Antibody designs against D-ribose pyranase

The target is D-ribose pyranase from Christensenella hongkongensis: MKKTGIINKKLCEQLAGLGHTDCFLVCDAGFPVPRDAICIDLAIRFGEPGLTDCVDAILSEVIVEEVAIAEESLENNRILPDYVEKRFRNQRISTLPQKELAECGKNAKFIVRSGDVEPYSNILLTAASGVEKYRRGLVIEPD

The starting antibody Fv, numbered sequentially along its heavy and light chains, is: VH: QVQLTESGPGLVAPSQSLSITCTVSGFPLRLYYMHWVRQPPGKGLEWLVVINTQDNKSYNSALKSRLSISKDNSKSQVFLKMNSLQTDDTAMYYCARLRSAQYWGQGTTLTVSS VL: DIELTQSPATLSVTPGDSVSLSCRASQSVSFMLHWYQQKSHESPRLLIKYADERASGIPSRFSGSGSGTDFTLSINSVETEDFGMYFCQQSYPMRATFGGGTKLEIK

The predicted pose of the binder on its target:
Amino acid sequence: MKKTGIINKKLCEQLAGLGHTDCFLVCDAGFPVPRDAICIDLAIRFGEPGLTDCVDAILSEVIVEEVAIAEESLENNRILPDYVEKRFRNQRISTLPQKELAECGKNAKFIVRSGDVEPYSNILLTAASGVEKYRRGLVIEPD
Amino acid sequence: QVQLTESGPGLVAPSQSLSITCTVSGFPLRLYYMHWVRQPPGKGLEWLVVINTQDNKSYNSALKSRLSISKDNSKSQVFLKMNSLQTDDTAMYYCARLRSAQYWGQGTTLTVSS
Amino acid sequence: DIELTQSPATLSVTPGDSVSLSCRASQSVSFMLHWYQQKSHESPRLLIKYADERASGIPSRFSGSGSGTDFTLSINSVETEDFGMYFCQQSYPMRATFGGGTKLEIK
Repeated sequence: MKKTGIINKKLCEQLAGLGHTDCFLVCDAGFPVPRDAICIDLAIRFGEPGLTDCVDAILSEVIVEEVAIAEESLENNRILPDYVEKRFRNQRISTLPQKELAECGKNAKFIVRSGDVEPYSNILLTAASGVEKYRRGLVIEPD
Repeated sequence: QVQLTESGPGLVAPSQSLSITCTVSGFPLRLYYMHWVRQPPGKGLEWLVVINTQDNKSYNSALKSRLSISKDNSKSQVFLKMNSLQTDDTAMYYCARLRSAQYWGQGTTLTVSS
Repeated sequence: DIELTQSPATLSVTPGDSVSLSCRASQSVSFMLHWYQQKSHESPRLLIKYADERASGIPSRFSGSGSGTDFTLSINSVETEDFGMYFCQQSYPMRATFGGGTKLEIK
């Protein structure tokens, strides 16, 4: 058994497969998931798990460079805009109309469905390289 | 409540430059695309420029050499500049938020005349 | 740039008539086409977004249809308050091209 982190098998599999610039969507319970999408459905019941709980768990294991939320969230969701602004200080944050975000979601590598019922609780995430933490370059190491 | 208010010079001589300020309230400017659109008297709407959340810009190709846009998110202000004004630049100038929920300023009139 | 061609330029009708306004794009804009109403001395007002979705507070006599390059705004049973200018606008995240407009006027 893993000591910590995500234990959901399908979610772990998809996160391990993320490459630089791959996009994935974490959505609310009501989001119209495309029929042919790879969907990791985490919803247990309405409200559980919350969107931000899912995103926090994912961010403990992956690095993202960009996030996008719906413009409708800015006006109708009192939690997600503040969460995004606080959580993603070093990432690009963008907004687009919900209809356009859903269209972008058709090209997502996978979709994670939360149980969240707050309006427009959807976030599109773009995976970062992360290589900078482990880069040694082409320099010959002294020794 | 969302508000957009344009302020500009009103009357400018030919060959001079235009500078218009749009002051917004009721939303965080940094998270929205902002547009400038003009309407000559008795004519249709002409889109000029957009600035996005990452400060990327796109311009009307016919006017690109004369236009610039910038913003100050902390002051909730968007700025339009247009150089080399001619009499056919006389128009109502609007700032607008045009995507999911549409908001227009009341506009500011620019007259280019000797 | 994408060009939007609206027809007819002017449409003269009697209140109670039903009308259709056309907008044609020079290349496909998918569903990214919106309709505005503008009355004299007013800012434009959004009527229809994304080809067929009524904006908040817009009466049901207004409807939109189309995709790709050909779009239609329909007004079922025109009311006296509907006279004015109508513009189509295509939206791409970094553009907002407008059509030349259709004037709806009383016959």

All structures and effects on binding described here come from computer prediction, and none has been measured.

The first design puts arginine in place of heavy Tyr32, tryptophan in place of light Phe31 and aspartate in place of light Tyr50. The result is a large predicted loss, with no reliable placement on the target. Heavy Tyr32 had rested against target Glu71 and Leu74, and light Phe31 against Lys99 and Glu103. Light Tyr50 had covered target Pro97 and Lys99 and hydrogen-bonded to Glu100. Aspartate there removes the ring and brings a negative charge near a glutamate, a plausible cause, although the changes cannot be separated.

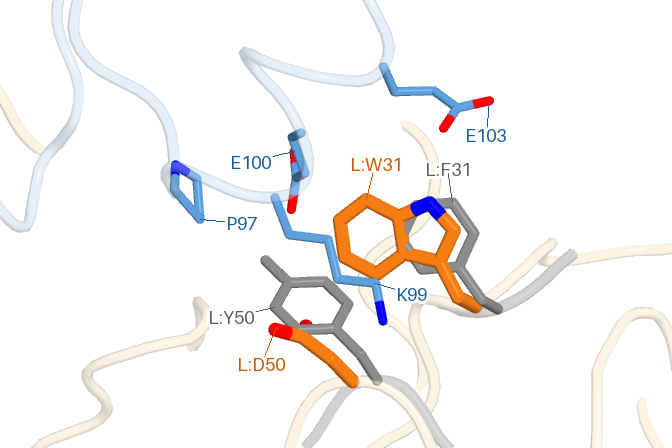
Light Tyr50 to aspartate and Phe31 to tryptophan, overlaid on the earlier pose near target Pro97, Lys99, Glu100 and Glu103, with old side chains gray, new ones orange and target residues blue. These views use one predicted model apiece and draw its polar contacts as dashes; the text goes by what most predictions agree on, which may be fewer bonds.

Prolines in place of heavy Leu31 and Tyr32 are predicted to weaken binding sharply, and the complex becomes uncertain. Both original side chains touched target Leu74, and the backbone of heavy Leu31 hydrogen-bonded to target Thr95. Consecutive prolines restrict the backbone and remove its amide hydrogens, so they may distort this first heavy-chain loop.

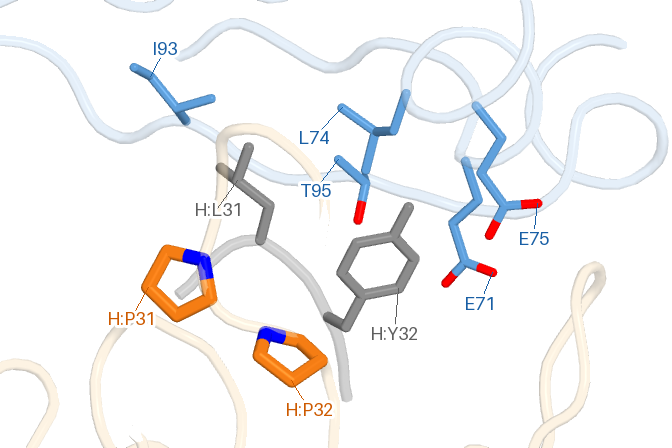
Prolines at heavy 31 and 32, overlaid on the earlier pose near target Glu71, Leu74 and Thr95.

With asparagine in place of heavy Gln54 and proline in place of heavy Lys57, the modelled interface improves. Asparagine keeps the glutamine's contact with target Arg92 and adds a hydrogen bond to the backbone of Ile93, suggesting that the shorter amide fits this strand better. Position 57 has no lasting target contact before or after, though proline could help by shaping the loop. Elsewhere, heavy Leu31 reaches target Glu85 and heavy Tyr32 hydrogen-bonds to Glu75. This becomes the working design.

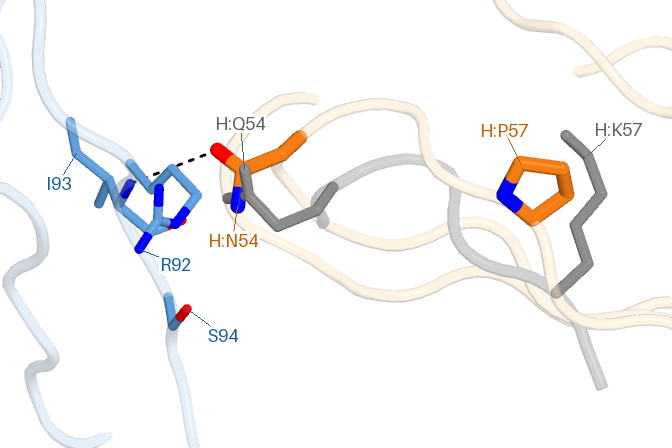
Heavy Gln54 to asparagine and Lys57 to proline, with target Arg92, Ile93 and Ser94.

Next, tyrosines go in place of heavy Arg30, heavy Leu31 and light Phe31. Predicted affinity is much lower, and the model cannot settle on a binding position. Heavy Arg30 had formed a salt bridge with target Glu85, which tyrosine cannot do. Heavy Leu31 had fitted against target Leu74 and Glu85, where a ring may be too bulky. The light-chain change only adds a hydroxyl near target Lys99.

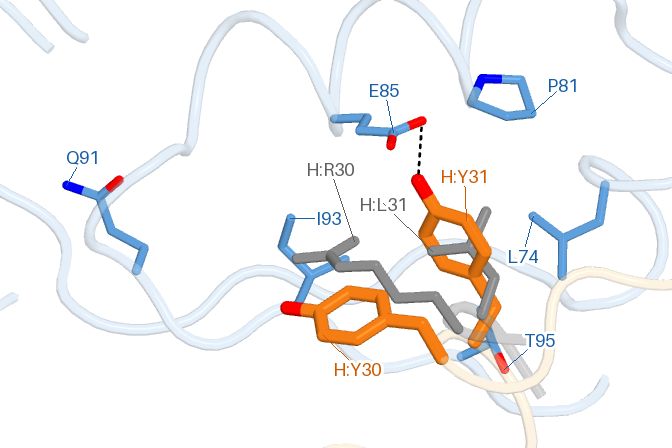
Tyrosines at heavy 30 and 31, with target Leu74, Pro81, Glu85 and Ile93.

Leucines in place of heavy Arg30 and light Tyr50 bring a large predicted loss and no dependable complex. The arginine's salt bridge to target Glu85 and the tyrosine's hydrogen bond to Glu100 both need polar groups that leucine lacks. Hydrophobic bulk alone appears insufficient at one or both sites.

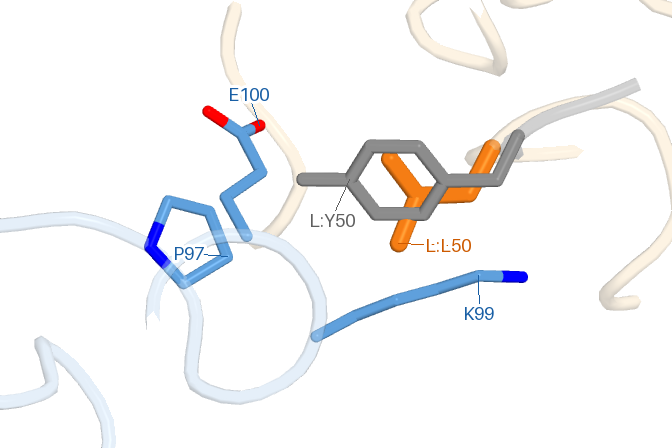
Light Tyr50 to leucine, overlaid on the earlier pose near target Pro97, Lys99 and Glu100.

The following design has aspartate in place of heavy Ser100 and tryptophan in place of light Tyr50. The modelled interface deteriorates badly, leaving new contacts unresolved. The serine had hydrogen-bonded to target Glu71 through both backbone and side chain, and aspartate would probably repel that glutamate. Tryptophan remains aromatic, but is larger and lacks the hydroxyl that served target Glu100.

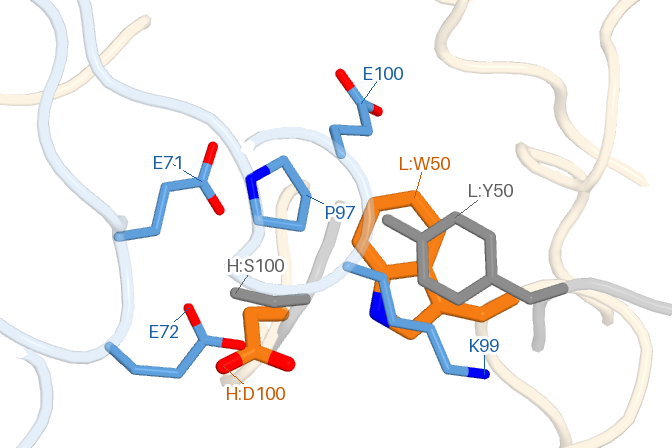
Light Tyr50 to tryptophan and heavy Ser100 to aspartate, with target Glu71, Pro97 and Glu100.

Valine in place of heavy Leu31, with tryptophan in place of heavy Tyr32, is predicted to weaken binding greatly. No trustworthy arrangement emerges. Valine may be too short to reach target Leu74 and Glu85 as leucine did, while tryptophan may crowd Leu74 and cannot offer the tyrosine's hydroxyl to Glu75. Keeping the general chemical class is not enough for this pair.

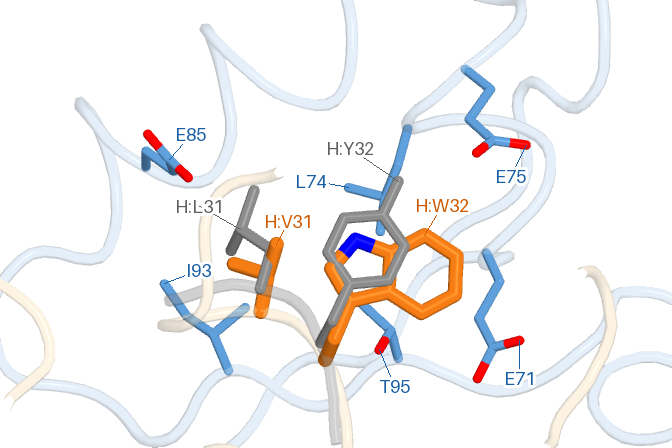
Heavy Leu31 to valine and Tyr32 to tryptophan, with target Leu74, Glu75 and Glu85.

Another design combines threonine in place of heavy Arg30, aspartate in place of heavy Arg97 and tyrosine in place of light Phe31. Predicted affinity is lower, and the antibody shifts. Threonine reduces the salt bridge with target Glu85 to a hydrogen bond. Aspartate loses the salt bridge with target Glu75, and its charge is probably unwelcome there. The light-chain tyrosine hydrogen-bonds to target Glu72 and the backbone of Gln98, so it can be accommodated. Those additions evidently fall short, as heavy Leu31 also loses its bond to target Thr95 and heavy Arg99 leaves Leu96 and Pro97.

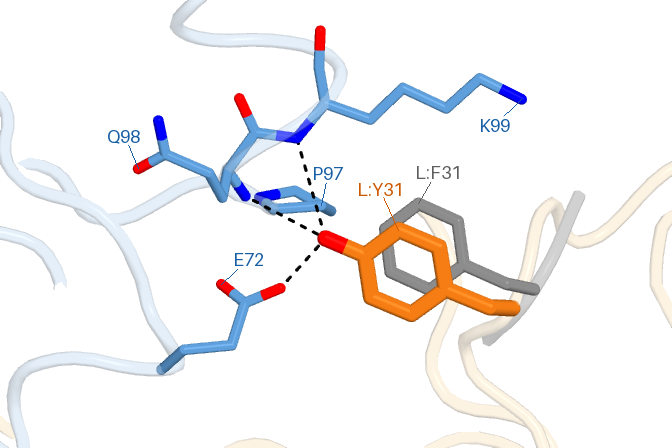
Light Phe31 to tyrosine, with the old binder overlaid on the new pose near target Glu72, Pro97, Gln98 and Lys99.

Tyrosine in place of heavy Thr53, isoleucine in place of heavy Asn54 and tyrosine in place of heavy Ser100 together give a large predicted loss. The antibody's position is unresolved. Heavy Thr53 and Asn54 had both hydrogen-bonded to the backbone of target Ile93, and larger, greasier residues are likely to suit that exposed strand edge poorly. The serine's hydroxyl bond to target Glu71 is given up as well.

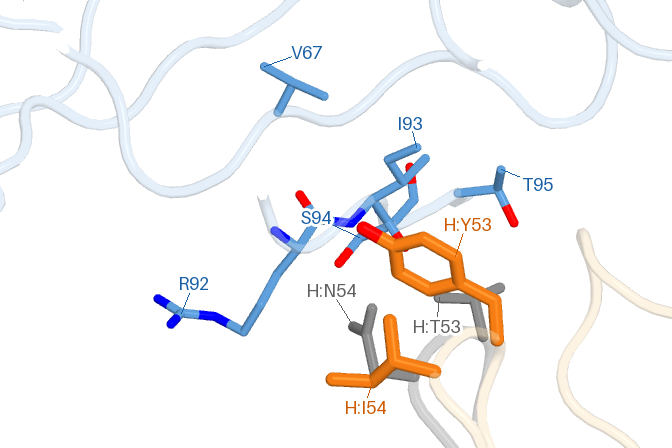
Heavy Thr53 to tyrosine and Asn54 to isoleucine, overlaid on the earlier pose near target Arg92, Ile93 and Ser94.

With asparagine in place of heavy Leu98 and threonine in place of heavy Arg99, predicted affinity is about the same. Position 98 only grazes the target in either form. The arginine, however, had formed salt bridges with target Glu71 and Glu100, bonded to the backbone of Thr95 and lain along Leu96 and Pro97, whereas threonine just hydrogen-bonds to Glu71. The antibody shifts, and heavy Arg30 trades its salt bridge for bonds to the backbone of target Glu85 and Phe88. This rearrangement may compensate, though the contacts do not fully explain the even result. The changes are not kept.

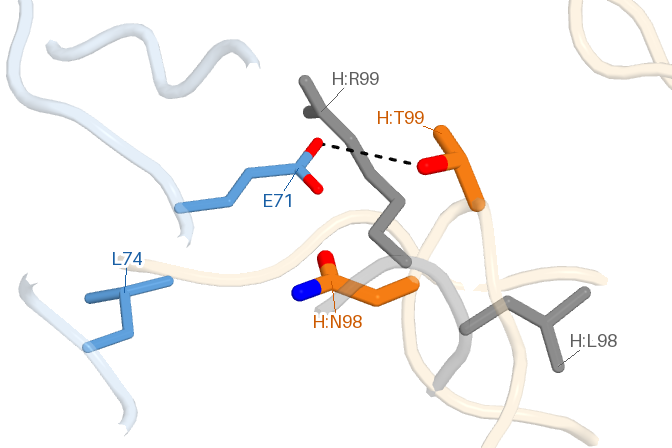
Heavy Arg99 to threonine and Leu98 to asparagine, with the old binder overlaid on the new pose near target Glu71 and Leu74.

The modelled interface deteriorates severely with methionine in place of heavy Asn54 and alanine in place of heavy Ser100, and no clear binding mode remains. Neither new side chain can reproduce the old hydrogen bonds, to the backbone of target Ile93 and to Glu71 respectively. Since alanine is smaller than serine, crowding at position 100 is an unlikely explanation.

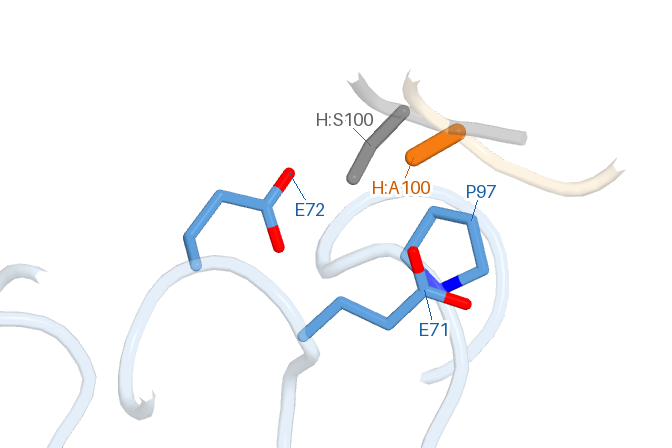
Heavy Ser100 to alanine, with target Glu71, Glu72 and Pro97.

Tyrosines in place of heavy Asn54 and Ser100 are predicted to weaken binding. Heavy Tyr54 still touches target Arg92 but loses the bond to Ile93. Heavy Tyr100 keeps the backbone bond to target Glu71 and lies against Glu71, Glu72 and Glu75, without the serine's side-chain bond or its contact with Pro97. The added surface apparently does not repay the lost hydrogen bonds. Because this complex holds together, Tyr100 alone is unlikely to explain the collapse seen when it accompanied heavy Tyr53 and Ile54.

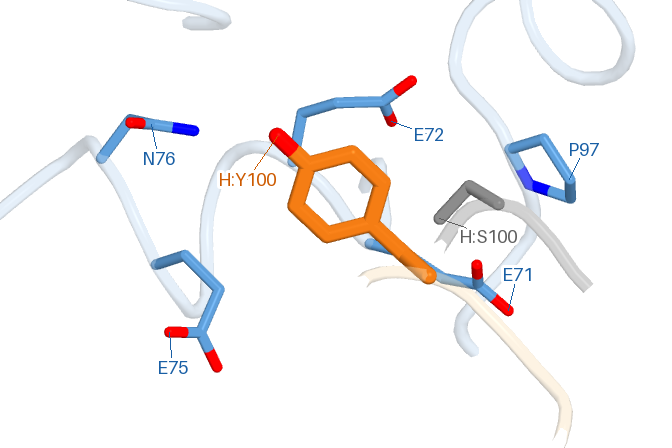
Heavy Ser100 to tyrosine, with target Glu71, Glu72, Glu75 and Pro97.

A design with proline in place of heavy Arg30 and threonine in place of heavy Ser100 has far lower predicted affinity and cannot be positioned with confidence. Proline removes the charge facing target Glu85 and constrains the loop. Threonine retains a hydroxyl for target Glu71, though its methyl group could alter the geometry. Either change may be responsible.

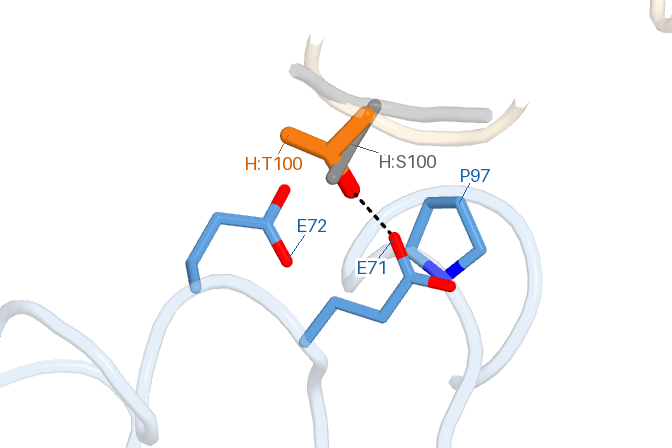
Heavy Ser100 to threonine, with target Glu71, Glu72 and Pro97.

Asparagine in place of heavy Arg30 and histidine in place of heavy Ser100 produce a large predicted loss, with contacts too uncertain to read. Both can form hydrogen bonds, but asparagine lacks the arginine's reach and charge toward target Glu85, and histidine would present its donor to Glu71 from a different distance. Polarity without the matching geometry seems inadequate.

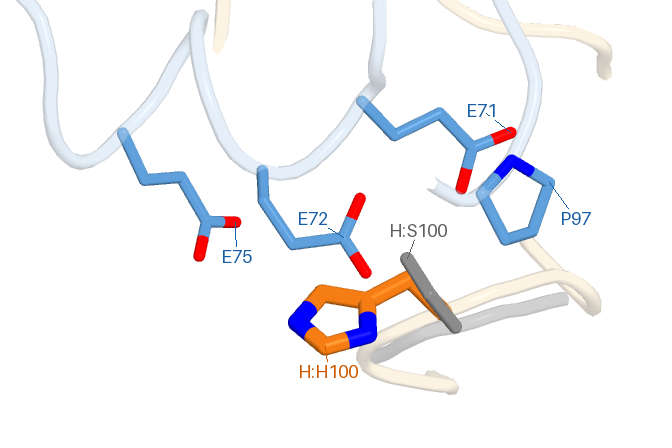
Heavy Ser100 to histidine, with target Glu71, Glu72, Glu75 and Pro97.

Lysine in place of heavy Arg99, paired with asparagine in place of light Tyr50, is predicted to weaken binding drastically. The model finds no convincing fit. Lysine keeps the charge but may not span target Glu71, Glu100 and Thr95 as arginine did. Given that threonine was tolerated at heavy 99 alongside Asn98, suspicion falls more on losing the light Tyr50 ring over target Pro97 and its bond to Glu100.

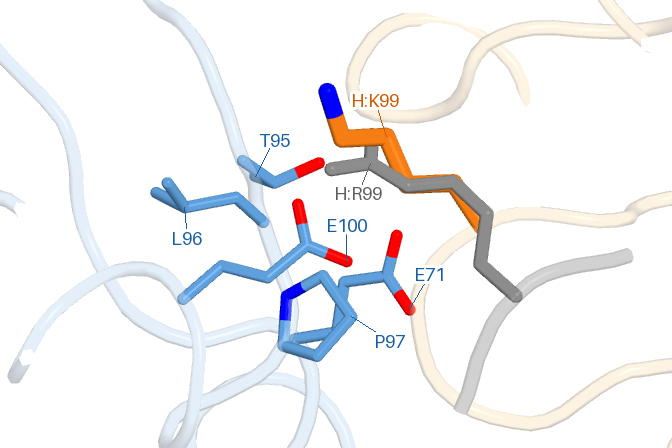
Heavy Arg99 to lysine, overlaid on the earlier pose near target Glu71, Thr95, Pro97 and Glu100.

Serine in place of heavy Pro28, leucine in place of heavy Tyr32 and aspartate in place of heavy Asn52 give a predicted gain. Serine hydrogen-bonds to target Glu85, where proline had no stable contact. Leucine gives up the bond to target Glu75 and only brushes Leu74, but heavy Phe27 now meets both, perhaps because the loop has room to resettle. Position 52 has no persistent target contact either way. Heavy Arg30 exchanges its salt bridge for a bond to the backbone of target Glu85, while heavy Leu31 leaves Glu85 and heavy Arg99 loses its bond to Thr95. No single change can be credited, and all three enter the working design.

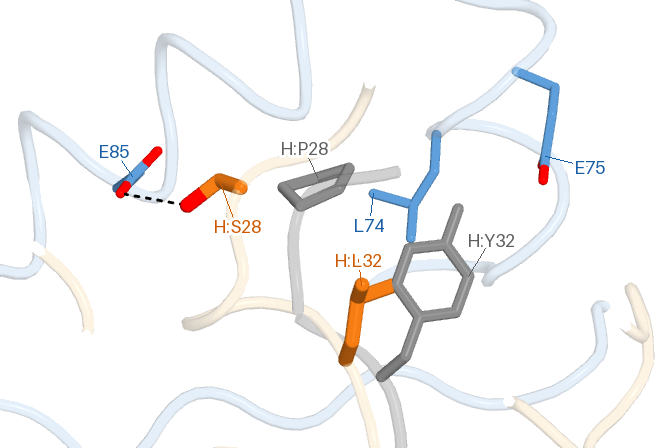
Heavy Tyr32 to leucine and Pro28 to serine, with target Leu74, Glu75 and Glu85.

With serine in place of heavy Tyr103 and tyrosine in place of light Met32, predicted affinity is higher. The methionine scarcely reached target Glu100, whereas tyrosine lies against Pro97 and Glu100 and hydrogen-bonds to the glutamate. Light Phe31 also gains contact with target Pro97, light Tyr50 bonds to Glu71, and heavy Leu31 returns to Glu85 while losing its bond to Thr95. Heavy Ser103 gives up the old tyrosine's hydrogen bond to target Glu75. The light-chain tyrosine is the likelier source of the gain, although it is not tested alone. Both changes are kept.

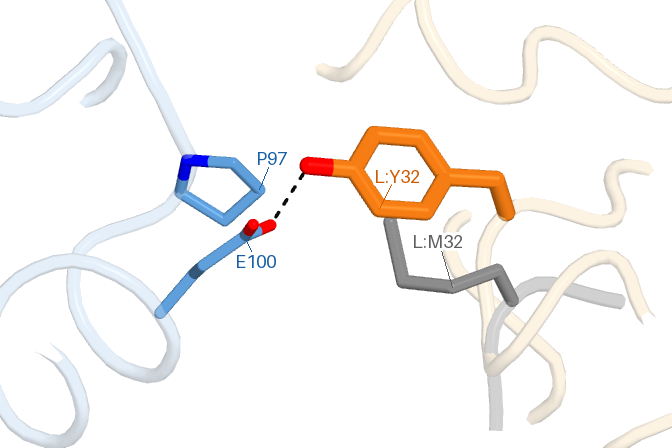
Light Met32 to tyrosine, with target Pro97 and Glu100.

This last design is the best overall, with much higher predicted affinity than the start and a moderately confident modelled interface. It carries heavy Ser28, Leu32, Asp52, Asn54, Pro57 and Ser103, and light Tyr32: VH: QVQLTESGPGLVAPSQSLSITCTVSGFSLRLLYMHWVRQPPGKGLEWLVVIDTNDNPSYNSALKSRLSISKDNSKSQVFLKMNSLQTDDTAMYYCARLRSAQSWGQGTTLTVSS VL: DIELTQSPATLSVTPGDSVSLSCRASQSVSFYLHWYQQKSHESPRLLIKYADERASGIPSRFSGSGSGTDFTLSINSVETEDFGMYFCQQSYPMRATFGGGTKLEIK

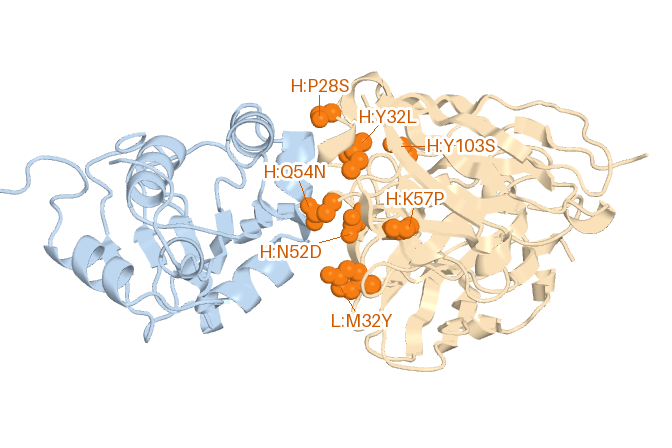
The whole final complex, with the target pale blue, the binder pale orange and side chains that differ from the start as orange spheres.

The predictions favor a binder that meets this target's glutamates with positive charges and well-placed hydroxyls. Heavy Arg97 pairs with target Glu75, heavy Arg99 and Ser100 engage Glu71, and heavy Ser28 bonds to Glu85. Heavy Arg30 lies along target Glu85, Arg89 and Ile93 and bonds to the backbone of Glu85 and Phe88. The target strand around Ile93 and Thr95 suits backbone hydrogen bonds, from compact polar residues at heavy 53 and 54 and from heavy Tyr33. Hydrophobic contact centers on target Leu74, covered by heavy Phe27 and Leu31, and on Pro97, covered by light Phe31, Tyr32 and Tyr50, whose tyrosines also bond to Glu100 and Glu71.

The predictions disfavor acidic residues facing those glutamates, bulky or hydrophobic side chains at heavy 53 and 54, and proline at heavy 30 to 32. Every design that replaces heavy Arg30, Leu31, Ser100 or light Tyr50 brings a predicted loss, while heavy 32 and 99 show some tolerance. Since all changes come in combinations, these preferences for individual positions remain inferences.